# Mutating a nanobody against calsequestrin-2

Calsequestrin-2 is the calcium storage protein of the sarcoplasmic reticulum in heart muscle. Our binder is a nanobody, a single antibody domain whose framework carries three binding loops, CDR1, CDR2 and CDR3.

Target sequence: LNFPTYDGKDRVVSLSEKNFKQVLKKYDLLCLYYHEPVSSDKVTQKQFQLKEIVLELVAQVLEHKAIGFVMVDAKKEAKLAKKLGFDEEGSLYILKGDRTIEFDGEFAADVLVEFLLDLIEDPVEIISSKLEVQAFERIEDYIKLIGFFKSEDSEYYKAFEEAAEHFQPYIKFFATFDKGVAKKLSLKMNEVDFYEPFMDEPIAIPNKPYTEEELVEFVKEHQRPTLRRLRPEEMFETWEDDLNGIHIVAFAEKSDPDGYEFLEILKQVARDNTDNPDLSILWIDPDDFPLLVAYWEKTFKIDLFRPQIGVVNVTDADSVWMEIPDDDDLPTAEELEDWIEDVLSGKIN

Starting nanobody: QVQLQESGGGLVQAGGSLRLSCTTSGFTFSRYAFSWFRQAPGEEREFVGAISWSGGSTDYADSVKGRFTISRDNAKNTFYLQMNSLKTEDTAVYYCAASKYRYFGYTPSEYDYWGQGTQVTVSS

Modelled complex:
Amino acid sequence: LNFPTYDGKDRVVSLSEKNFKQVLKKYDLLCLYYHEPVSSDKVTQKQFQLKEIVLELVAQVLEHKAIGFVMVDAKKEAKLAKKLGFDEEGSLYILKGDRTIEFDGEFAADVLVEFLLDLIEDPVEIISSKLEVQAFERIEDYIKLIGFFKSEDSEYYKAFEEAAEHFQPYIKFFATFDKGVAKKLSLKMNEVDFYEPFMDEPIAIPNKPYTEEELVEFVKEHQRPTLRRLRPEEMFETWEDDLNGIHIVAFAEKSDPDGYEFLEILKQVARDNTDNPDLSILWIDPDDFPLLVAYWEKTFKIDLFRPQIGVVNVTDADSVWMEIPDDDDLPTAEELEDWIEDVLSGKIN
Amino acid sequence: QVQLQESGGGLVQAGGSLRLSCTTSGFTFSRYAFSWFRQAPGEEREFVGAISWSGGSTDYADSVKGRFTISRDNAKNTFYLQMNSLKTEDTAVYYCAASKYRYFGYTPSEYDYWGQGTQVTVSS
Repeated sequence: LNFPTYDGKDRVVSLSEKNFKQVLKKYDLLCLYYHEPVSSDKVTQKQFQLKEIVLELVAQVLEHKAIGFVMVDAKKEAKLAKKLGFDEEGSLYILKGDRTIEFDGEFAADVLVEFLLDLIEDPVEIISSKLEVQAFERIEDYIKLIGFFKSEDSEYYKAFEEAAEHFQPYIKFFATFDKGVAKKLSLKMNEVDFYEPFMDEPIAIPNKPYTEEELVEFVKEHQRPTLRRLRPEEMFETWEDDLNGIHIVAFAEKSDPDGYEFLEILKQVARDNTDNPDLSILWIDPDDFPLLVAYWEKTFKIDLFRPQIGVVNVTDADSVWMEIPDDDDLPTAEELEDWIEDVLSGKIN
Repeated sequence: QVQLQESGGGLVQAGGSLRLSCTTSGFTFSRYAFSWFRQAPGEEREFVGAISWSGGSTDYADSVKGRFTISRDNAKNTFYLQMNSLKTEDTAVYYCAASKYRYFGYTPSEYDYWGQGTQVTVSS
């Protein structure tokens, strides 16, 4: 673990009717755990204690940041929870300014620390050099947007920044004010390009210049890429975004030579099939989910550290996995496309 | 600039129904909690009911529970008070209110933005 030993100091504040206004006013960013009542049941008590320790560790790691950490007991503070509008016990809510985010990711210290650190950053990253263009271009596994504007005072930049706040930290927003950078990226003044993960070319968002609302609507309409990486910080929201009750799931360990090669084949399949609205492949790198490996291996009855592709039914969790021989040979793009077509047509279920 | 405007008030017989509307502008409607208050002549403004930013949580004064329903329509930037089984005691000027923050409260001092009020008169 990259985290320090918990020092035992209580940094997570229990909210009540008496203190919540003061706490809410003190912090621009607040991490709030709306927890189930702590019962006499030993299992429930242990589960709460583990989550409390995670929050205390996150609070310790981030103690020099202006981030508040609080808990609300659903039973003891039912009136307060009602006032705050929280309706899912066991949920983690992130309050940033006037924005409320329900955290739909893995409740783990490293995931939460990175999520919160991303939220305190500026919603738009400014690119002004060749090196920064190269770094931008290397990002292939996120949805990203980039725009060219006259300056940070531009009304069009401000609309772009407001749109970025809507999707922070899940979608990467970039801007340049430098004509040289814009030329290198083939951006016209006030133009915004949208990059779907793993695709060769971006989409220029039509009908520039844009309002905030037009940008937000465009991004919402394009949030399901043909190939997407499952991320710990949004894993439950991503899983809820199924197509016709299924997920096509591919395990590829990027750090392993076979996993890397399999991922490259998946990218080619996605590029060749990006016009198919019924296809979205969910790529899982098992290295991102060390705590879930054993559970998934048992549930799916596969080896997660070998290249795997399958279909998972979201209703009953039944799954069917493509047979990939123990030999050196990975499926070709054509073999994957044929298998996918059988899944989408219902021949495999 | 934040604005709230009530409509739908009027004269109604006891046992009847009215629906009040509060239309809003100048803020992101979906991020705010809202409340209805009322004021009878010679009395202080009293809490009637509130609805959370999500619409998933509501609360009501004891005197109106079961008879009044608050709802919101984020697409129209409007929230509503459906008043059924009206009593003469419900006669008052009704005000809509919005908190500057995402939580609702039970006292007028907890609200930063107010409408101008709409009269509801319940006759016997």

The site on the target centres on the stretches K79 to D87 and Y93 to T100, with neighbouring helices contributing F20, K21, L24, E162, E165 and E212.

All structures and binding changes here are computed from modelled interfaces rather than measured. Numbering runs sequentially along each chain, with no antibody scheme, and residues belong to the binder unless marked as the target's. Each candidate is made from the parent sequence, the best design so far.

## T28->K/Y101->L

True or false: T28->K/Y101->L makes the nanobody a weaker binder.

Prediction: False; it fares just as poorly as the start. With or without these CDR1 and CDR3 mutations, the nanobody finds no reliable position on the target. The starting sequence stays.

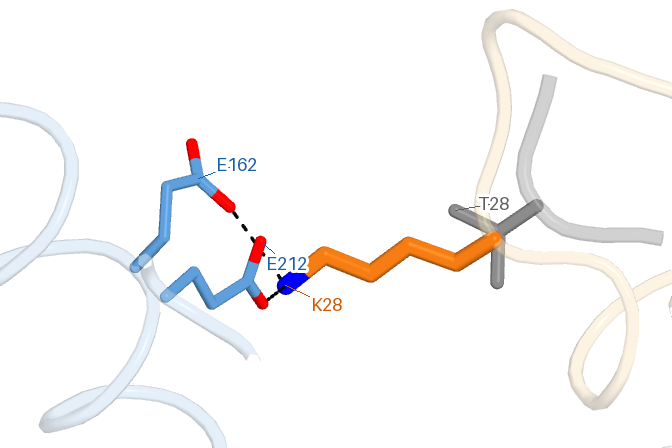
T28->K, with the old side chain in gray, the new one in orange, and target E162 and E212 in blue. Each close-up shows one of several predicted models, with close polar atoms joined by dashes; the description keeps to bonds found in a majority of the models.

## T58->E

What does T58->E do to affinity for the target?

Prediction: It leaves it equally poor. An added negative charge in CDR2 still yields no convincing complex, and the mutation is dropped.

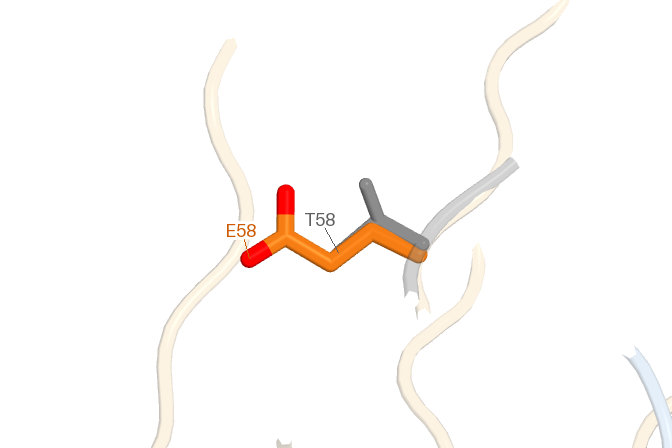
T58->E, with no target residue close enough to draw.

## Y101->L/G105->D

True or false: with Y101->L/G105->D, the nanobody no longer binds as well as the parent sequence.

Prediction: False; it binds better. A defined complex appears, in which D105 in CDR3 forms salt bridges with target K21 and K83, while L101 makes no lasting contact. A carboxylate between two lysines is the likely explanation, though the mutations arrive together. Both are kept.

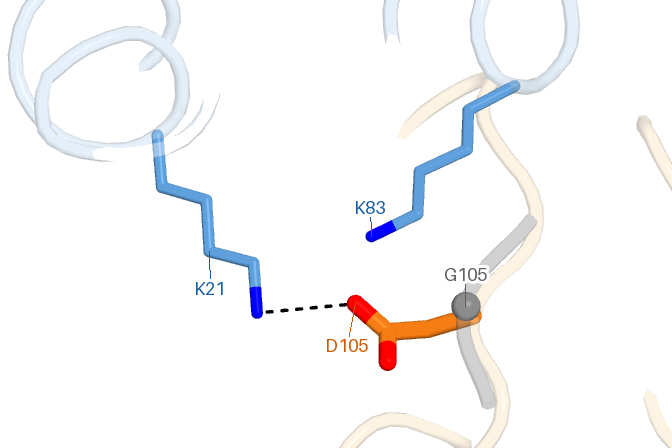
G105->D with target K21 and K83.

## T28->K/S99->T

Might the T28->K/S99->T candidate bind more poorly?

Prediction: Yes, poorer binding is expected. Neither T28 nor S99 steadily touches the target in the parent sequence, yet the candidate loses its reliable placement. The contacts do not explain why, and the pair is discarded.

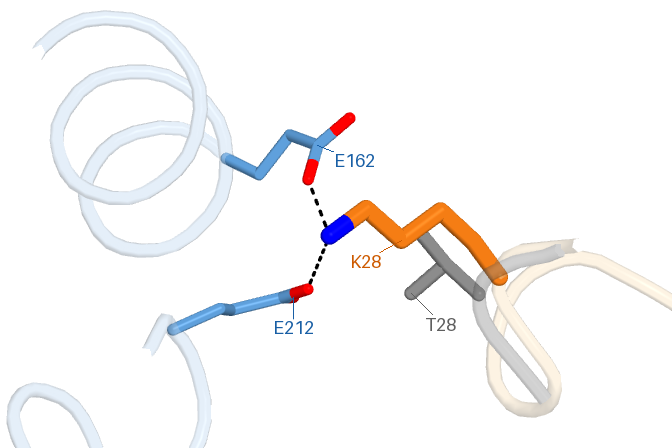
T28->K with target E162 and E212, the old binder laid onto the new pose.

## S99->D/D105->G

Does S99->D/D105->G push affinity up or down?

Prediction: Down. Glycine removes the carboxylate that pairs with target K21 and K83, and the complex becomes uncertain. An aspartate elsewhere in CDR3 does not compensate, suggesting that the location of the charge matters. The parent sequence stays.

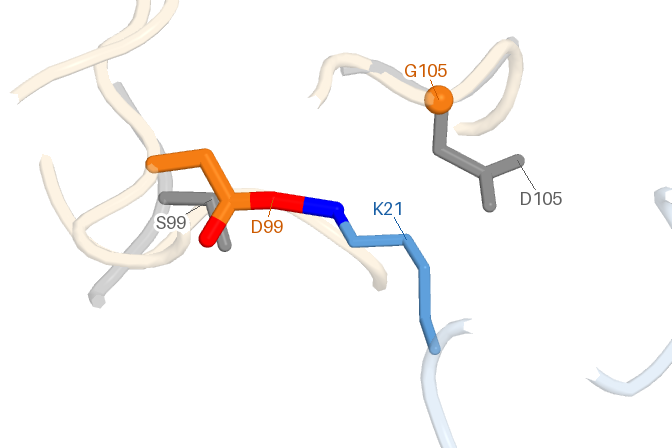
S99->D and D105->G with target K21, the old binder laid onto the new pose.

## T28->R/L101->Y

True or false: T28->R/L101->Y weakens binding.

Prediction: False, binding strengthens. Where T28 has no steady partner, R28 forms salt bridges with target D98 and E165, plausibly because a long, positive side chain can reach this acidic patch. The restored Y101 makes no lasting contact, but its neighbour R102 gains a hydrogen bond to target T100. Both mutations carry forward.

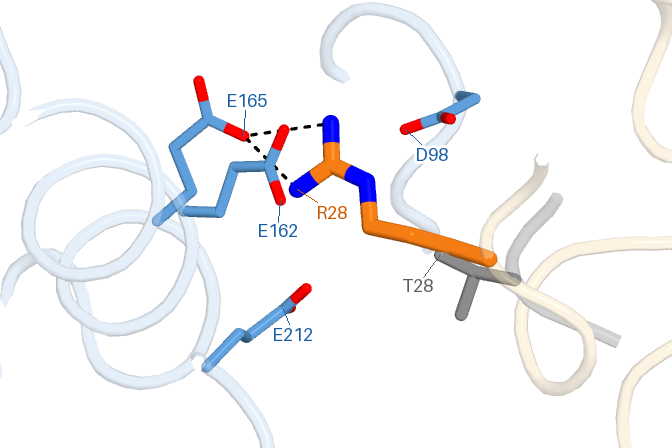
T28->R with target D98, E162, E165 and E212.

## R28->K/K100->P

What happens to affinity with R28->K/K100->P?

Prediction: It probably falls. K28 pairs with target E162 and E212 in place of D98 and E165. Position 100 has no steady contact either way, although proline could restrict the CDR3 backbone. Either mutation might be responsible, and neither is kept.

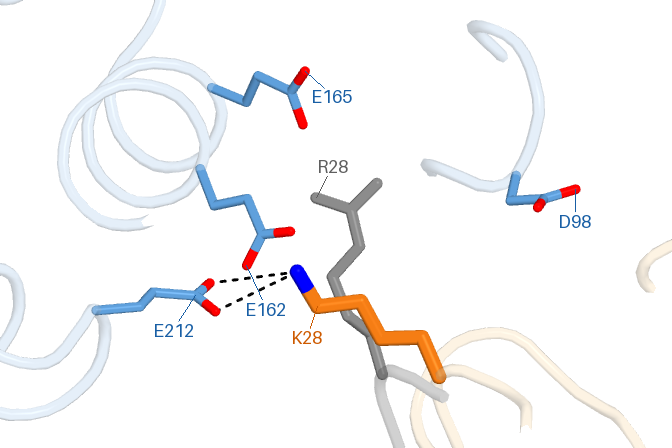
R28->K with target D98, E162, E165 and E212.

## R28->K/S54->N/G55->S

True or false: R28->K/S54->N/G55->S binds less well than the parent sequence.

Prediction: False; it binds slightly better. K28 keeps the salt bridge to target E165 and trades target D98 for E212. In CDR2, S54 only grazes target G85, whereas N54 hydrogen bonds to its backbone. Position 55 finds no regular partner before or after. The new bond may help, but the small gain belongs to the trio, which enters the parent sequence.

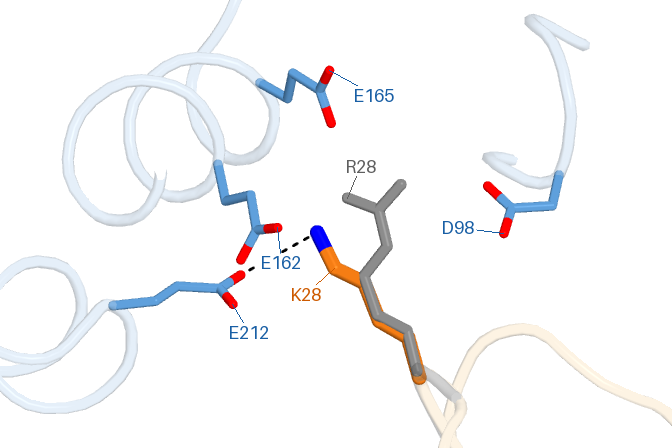
R28->K alongside target D98, E162, E165 and E212.

## F29->L/A61->E/A98->K

Should we expect poorer binding from F29->L/A61->E/A98->K?

Prediction: No; it should bind better. These positions lie in CDR1, the framework and CDR3 respectively, and none holds a target contact before or after. Elsewhere, K28 gains a salt bridge with target E162 and Y32 settles against target D98, so the effect may be indirect. All three are kept.

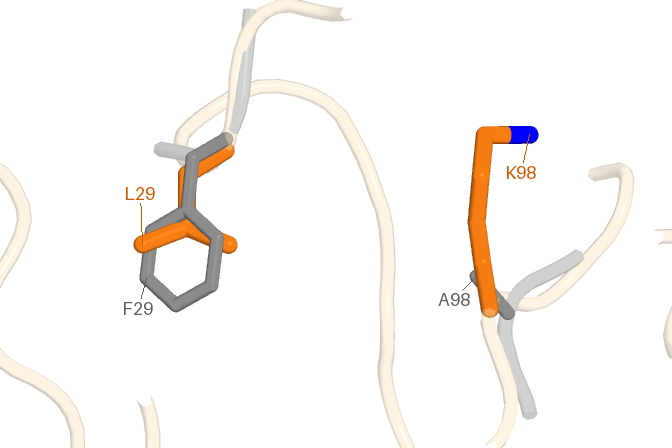
F29->L and A98->K, with no target residue near enough to show.

## R102->Y/Y103->M

Which way does R102->Y/Y103->M move affinity?

Prediction: Down. In CDR3, R102 hydrogen bonds to target T100 and the backbone of target G97 and R99. Tyrosine adds packing against target L24 but keeps only the G97 bond. Next door, Y103 lies against target F20, K21, L24, K83 and L84, and methionine gives up K21 and L24.

Salt bridges from K28, R31 and D105 to target E162, E165 and K21, respectively, also disappear. Arginine's hydrogen bond donors and tyrosine's broad ring seem the better combination here, and the parent sequence retains them.

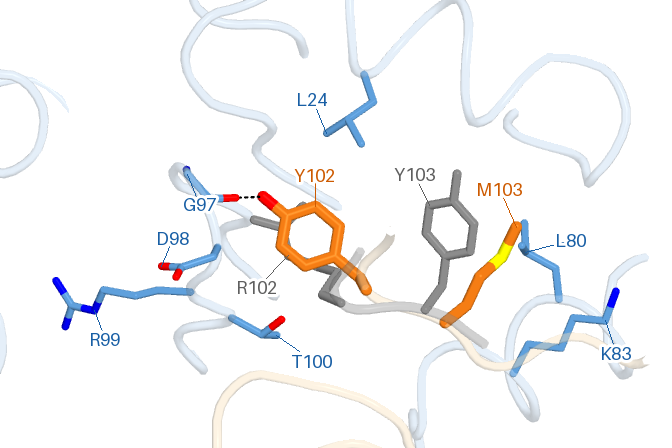
R102->Y and Y103->M with target L24, L80, K83, G97, D98, R99 and T100.

## N54->S

True or false: N54->S makes the nanobody a weaker binder.

Prediction: True, it becomes far weaker. N54 hydrogen bonds to the backbone of target G85, and with the shorter serine the whole complex becomes uncertain. That bond may steady this particular sequence, but earlier candidates dock with S54, so it cannot be a general requirement. N54 stays.

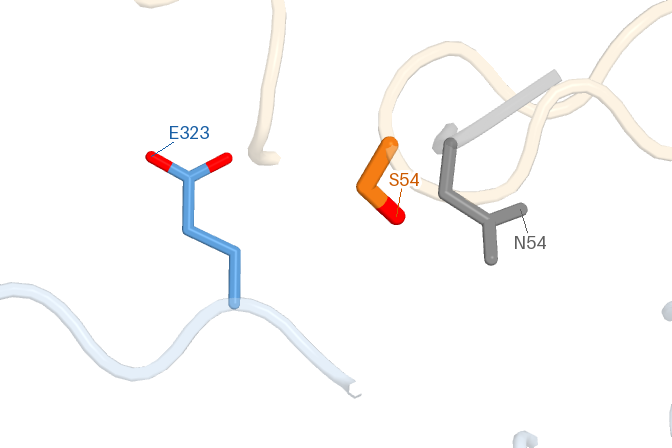
N54->S with target E323, the old binder laid onto the new pose.

## T107->Q

What does T107->Q do to affinity?

Prediction: It leaves it about the same. Neither side chain engages the target from this CDR3 position. D105 and Y106 gain packing against target K83 and K79 respectively, while K28 loses its bridge to target E162. The mutation is not adopted.

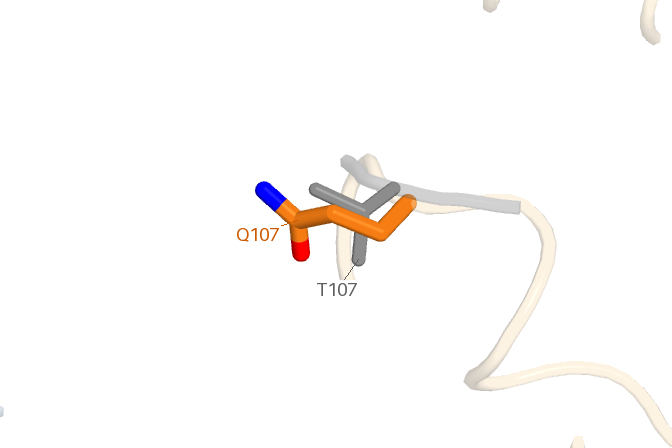
T107->Q, with no target residue within drawing distance.

## S30->D

True or false: with S30->D, binding falls short of the parent sequence.

Prediction: False; it binds about as well. Position 30 in CDR1 has no steady partner either way. W53 and N54 gain contact with target G85, and N54 bonds to target D87. Losses may offset this, including the R31 bridge to target E165 and Y32 packing against target D98. S30 stays.

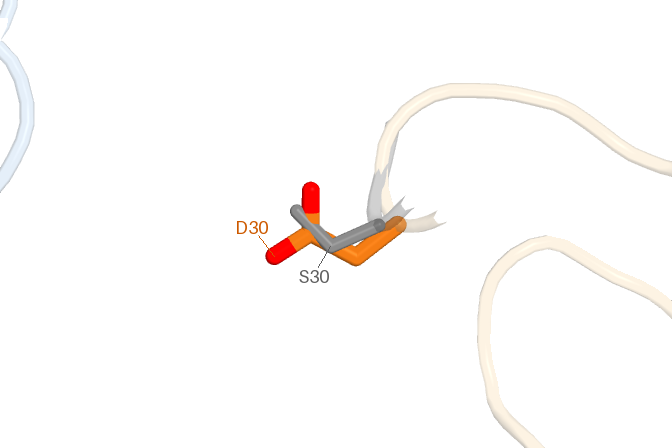
S30->D, with no target residue close enough to show.

## L29->F/E61->A

Might L29->F/E61->A be expected to bind more poorly?

Prediction: No; binding should improve. Neither position makes a lasting contact, but W53 and N54 now rest against target G85, and N54 adds a hydrogen bond to target D87. This becomes the parent sequence.

These reversions leave only A98->K from the earlier triple mutation, so the predicted gain across both steps points to that lysine. It has no steady target contact and perhaps acts through loop shape.

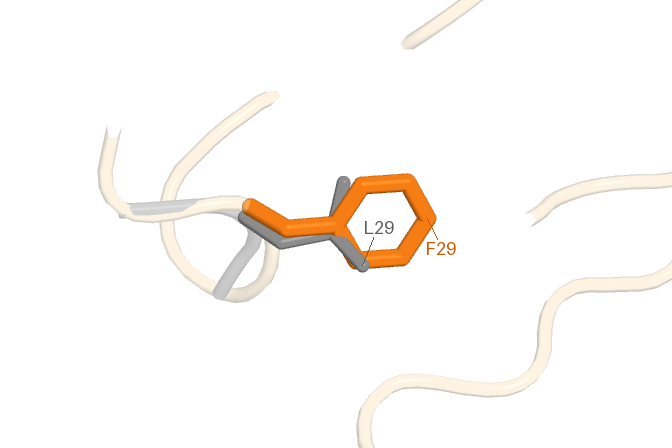
L29->F, with no target residue near enough to draw.

## W53->T

Does W53->T push affinity up or down?

Prediction: Down. W53 in CDR2 hydrogen bonds to the backbone of target L84 and covers target G85, Y93 and T100, whereas threonine only brushes G85. Hydrogen bonds from Y32 to target D98 and N54 to target D87 also go. New contacts from N54 and S55 apparently cannot replace the large indole ring, so W53 stays.

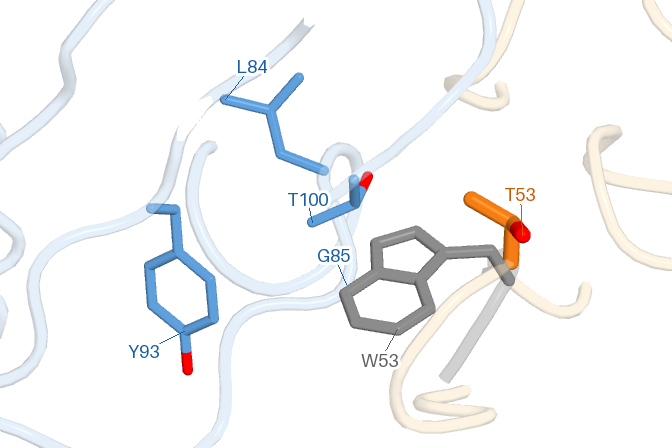
W53->T with target L84, G85, Y93 and T100.

## S55->G/K100->R

True or false: S55->G/K100->R weakens binding.

Prediction: False; binding barely shifts. Neither position holds on to the target before or after. K28 gains a bridge to target E165 and Y101 meets target K25, while CDR2 loses some packing against target G85 and its bond to target D87. The parent sequence is unchanged.

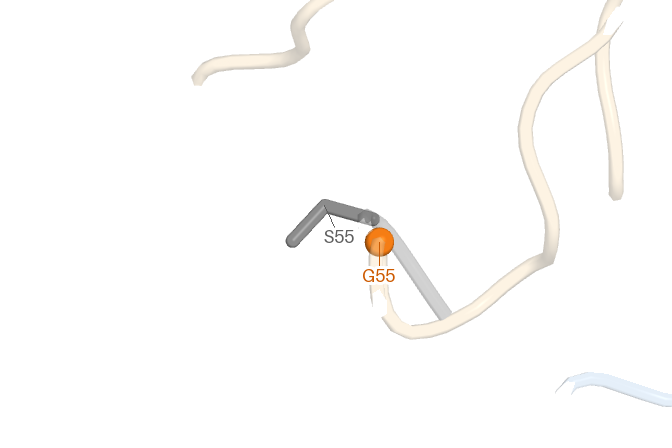
S55->G, with no target residue close enough to appear.

## S57->T

How does S57->T affect affinity?

Prediction: Hardly at all. S57 in CDR2 rests against target G85. Threonine keeps that contact and adds packing and a hydrogen bond to the backbone at target K82. However, W53 and N54 lose their packing against target G85, which may cancel the benefit. S57 is retained.

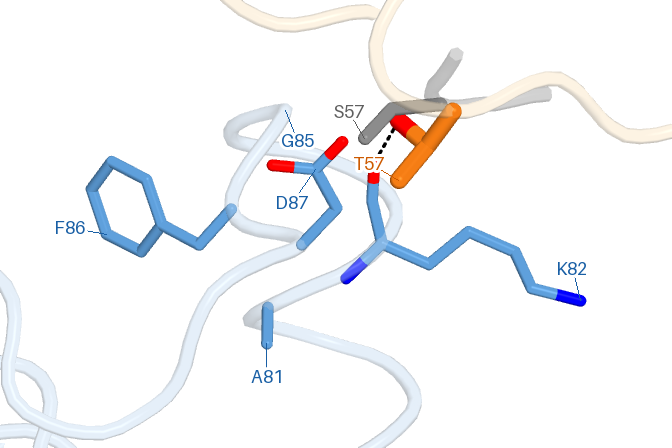
S57->T with target A81, K82, G85, F86 and D87.

## N54->S with F29 and A61 restored

True or false: with N54->S, the nanobody no longer binds as well as the current parent sequence.

Prediction: False; it binds about as well. Serine still lies against target G85, although the hydrogen bonds to target G85 and D87 are gone. The same mutation carries a large predicted cost alongside L29 and E61, and the contacts do not explain the difference. N54 stays.

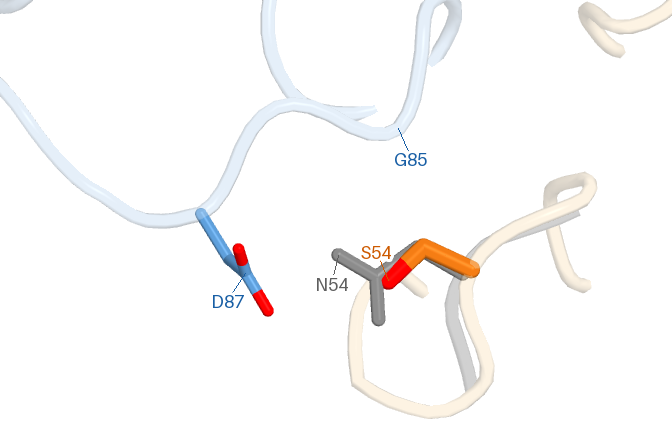
N54->S with target G85 and D87.

## The resulting design

The best design overall comes from the L29->F/E61->A candidate. It differs from the start by T28->K/S54->N/G55->S/A98->K/G105->D and is predicted to bind far better, with moderate confidence in the modelled interface.

Final sequence: QVQLQESGGGLVQAGGSLRLSCTTSGFKFSRYAFSWFRQAPGEEREFVGAISWNSGSTDYADSVKGRFTISRDNAKNTFYLQMNSLKTEDTAVYYCAKSKYRYFDYTPSEYDYWGQGTQVTVSS

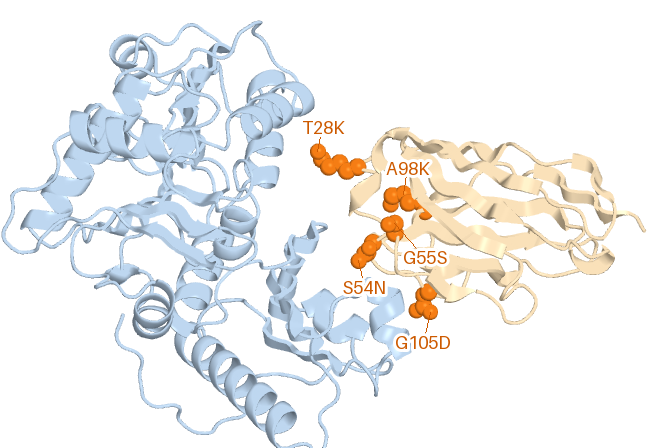
The whole final complex, with the target in pale blue, the binder in pale orange and side chains that differ from the start as orange spheres.

## What this target wants from a binder

The predictions favor charges matched to their local surroundings. Acidic D105 pairs with target K21 and K83, supported by binder E110 at target K21. In CDR1, arginine or lysine at position 28 can reach an acidic patch, though K28 also appears in candidates that fail to dock. In the final complex it pairs with target E212, while binder R31 and Y32 engage target D98.

Between these charged patches, the predictions favor large side chains that pack and hydrogen bond: tryptophan at 53, and arginine at 102 together with tyrosine at 103. Binder F104 and Y106 add aromatic packing around target K83. Asparagine is the safer choice at 54, since serine's effect depends on the surrounding sequence, and lysine at 98 appears to help indirectly.

The changes tried at 30, 57 and 107 offer little. The predictions argue against shrinking W53, replacing the R102 and Y103 pair, or moving the negative charge from position 105 to 99.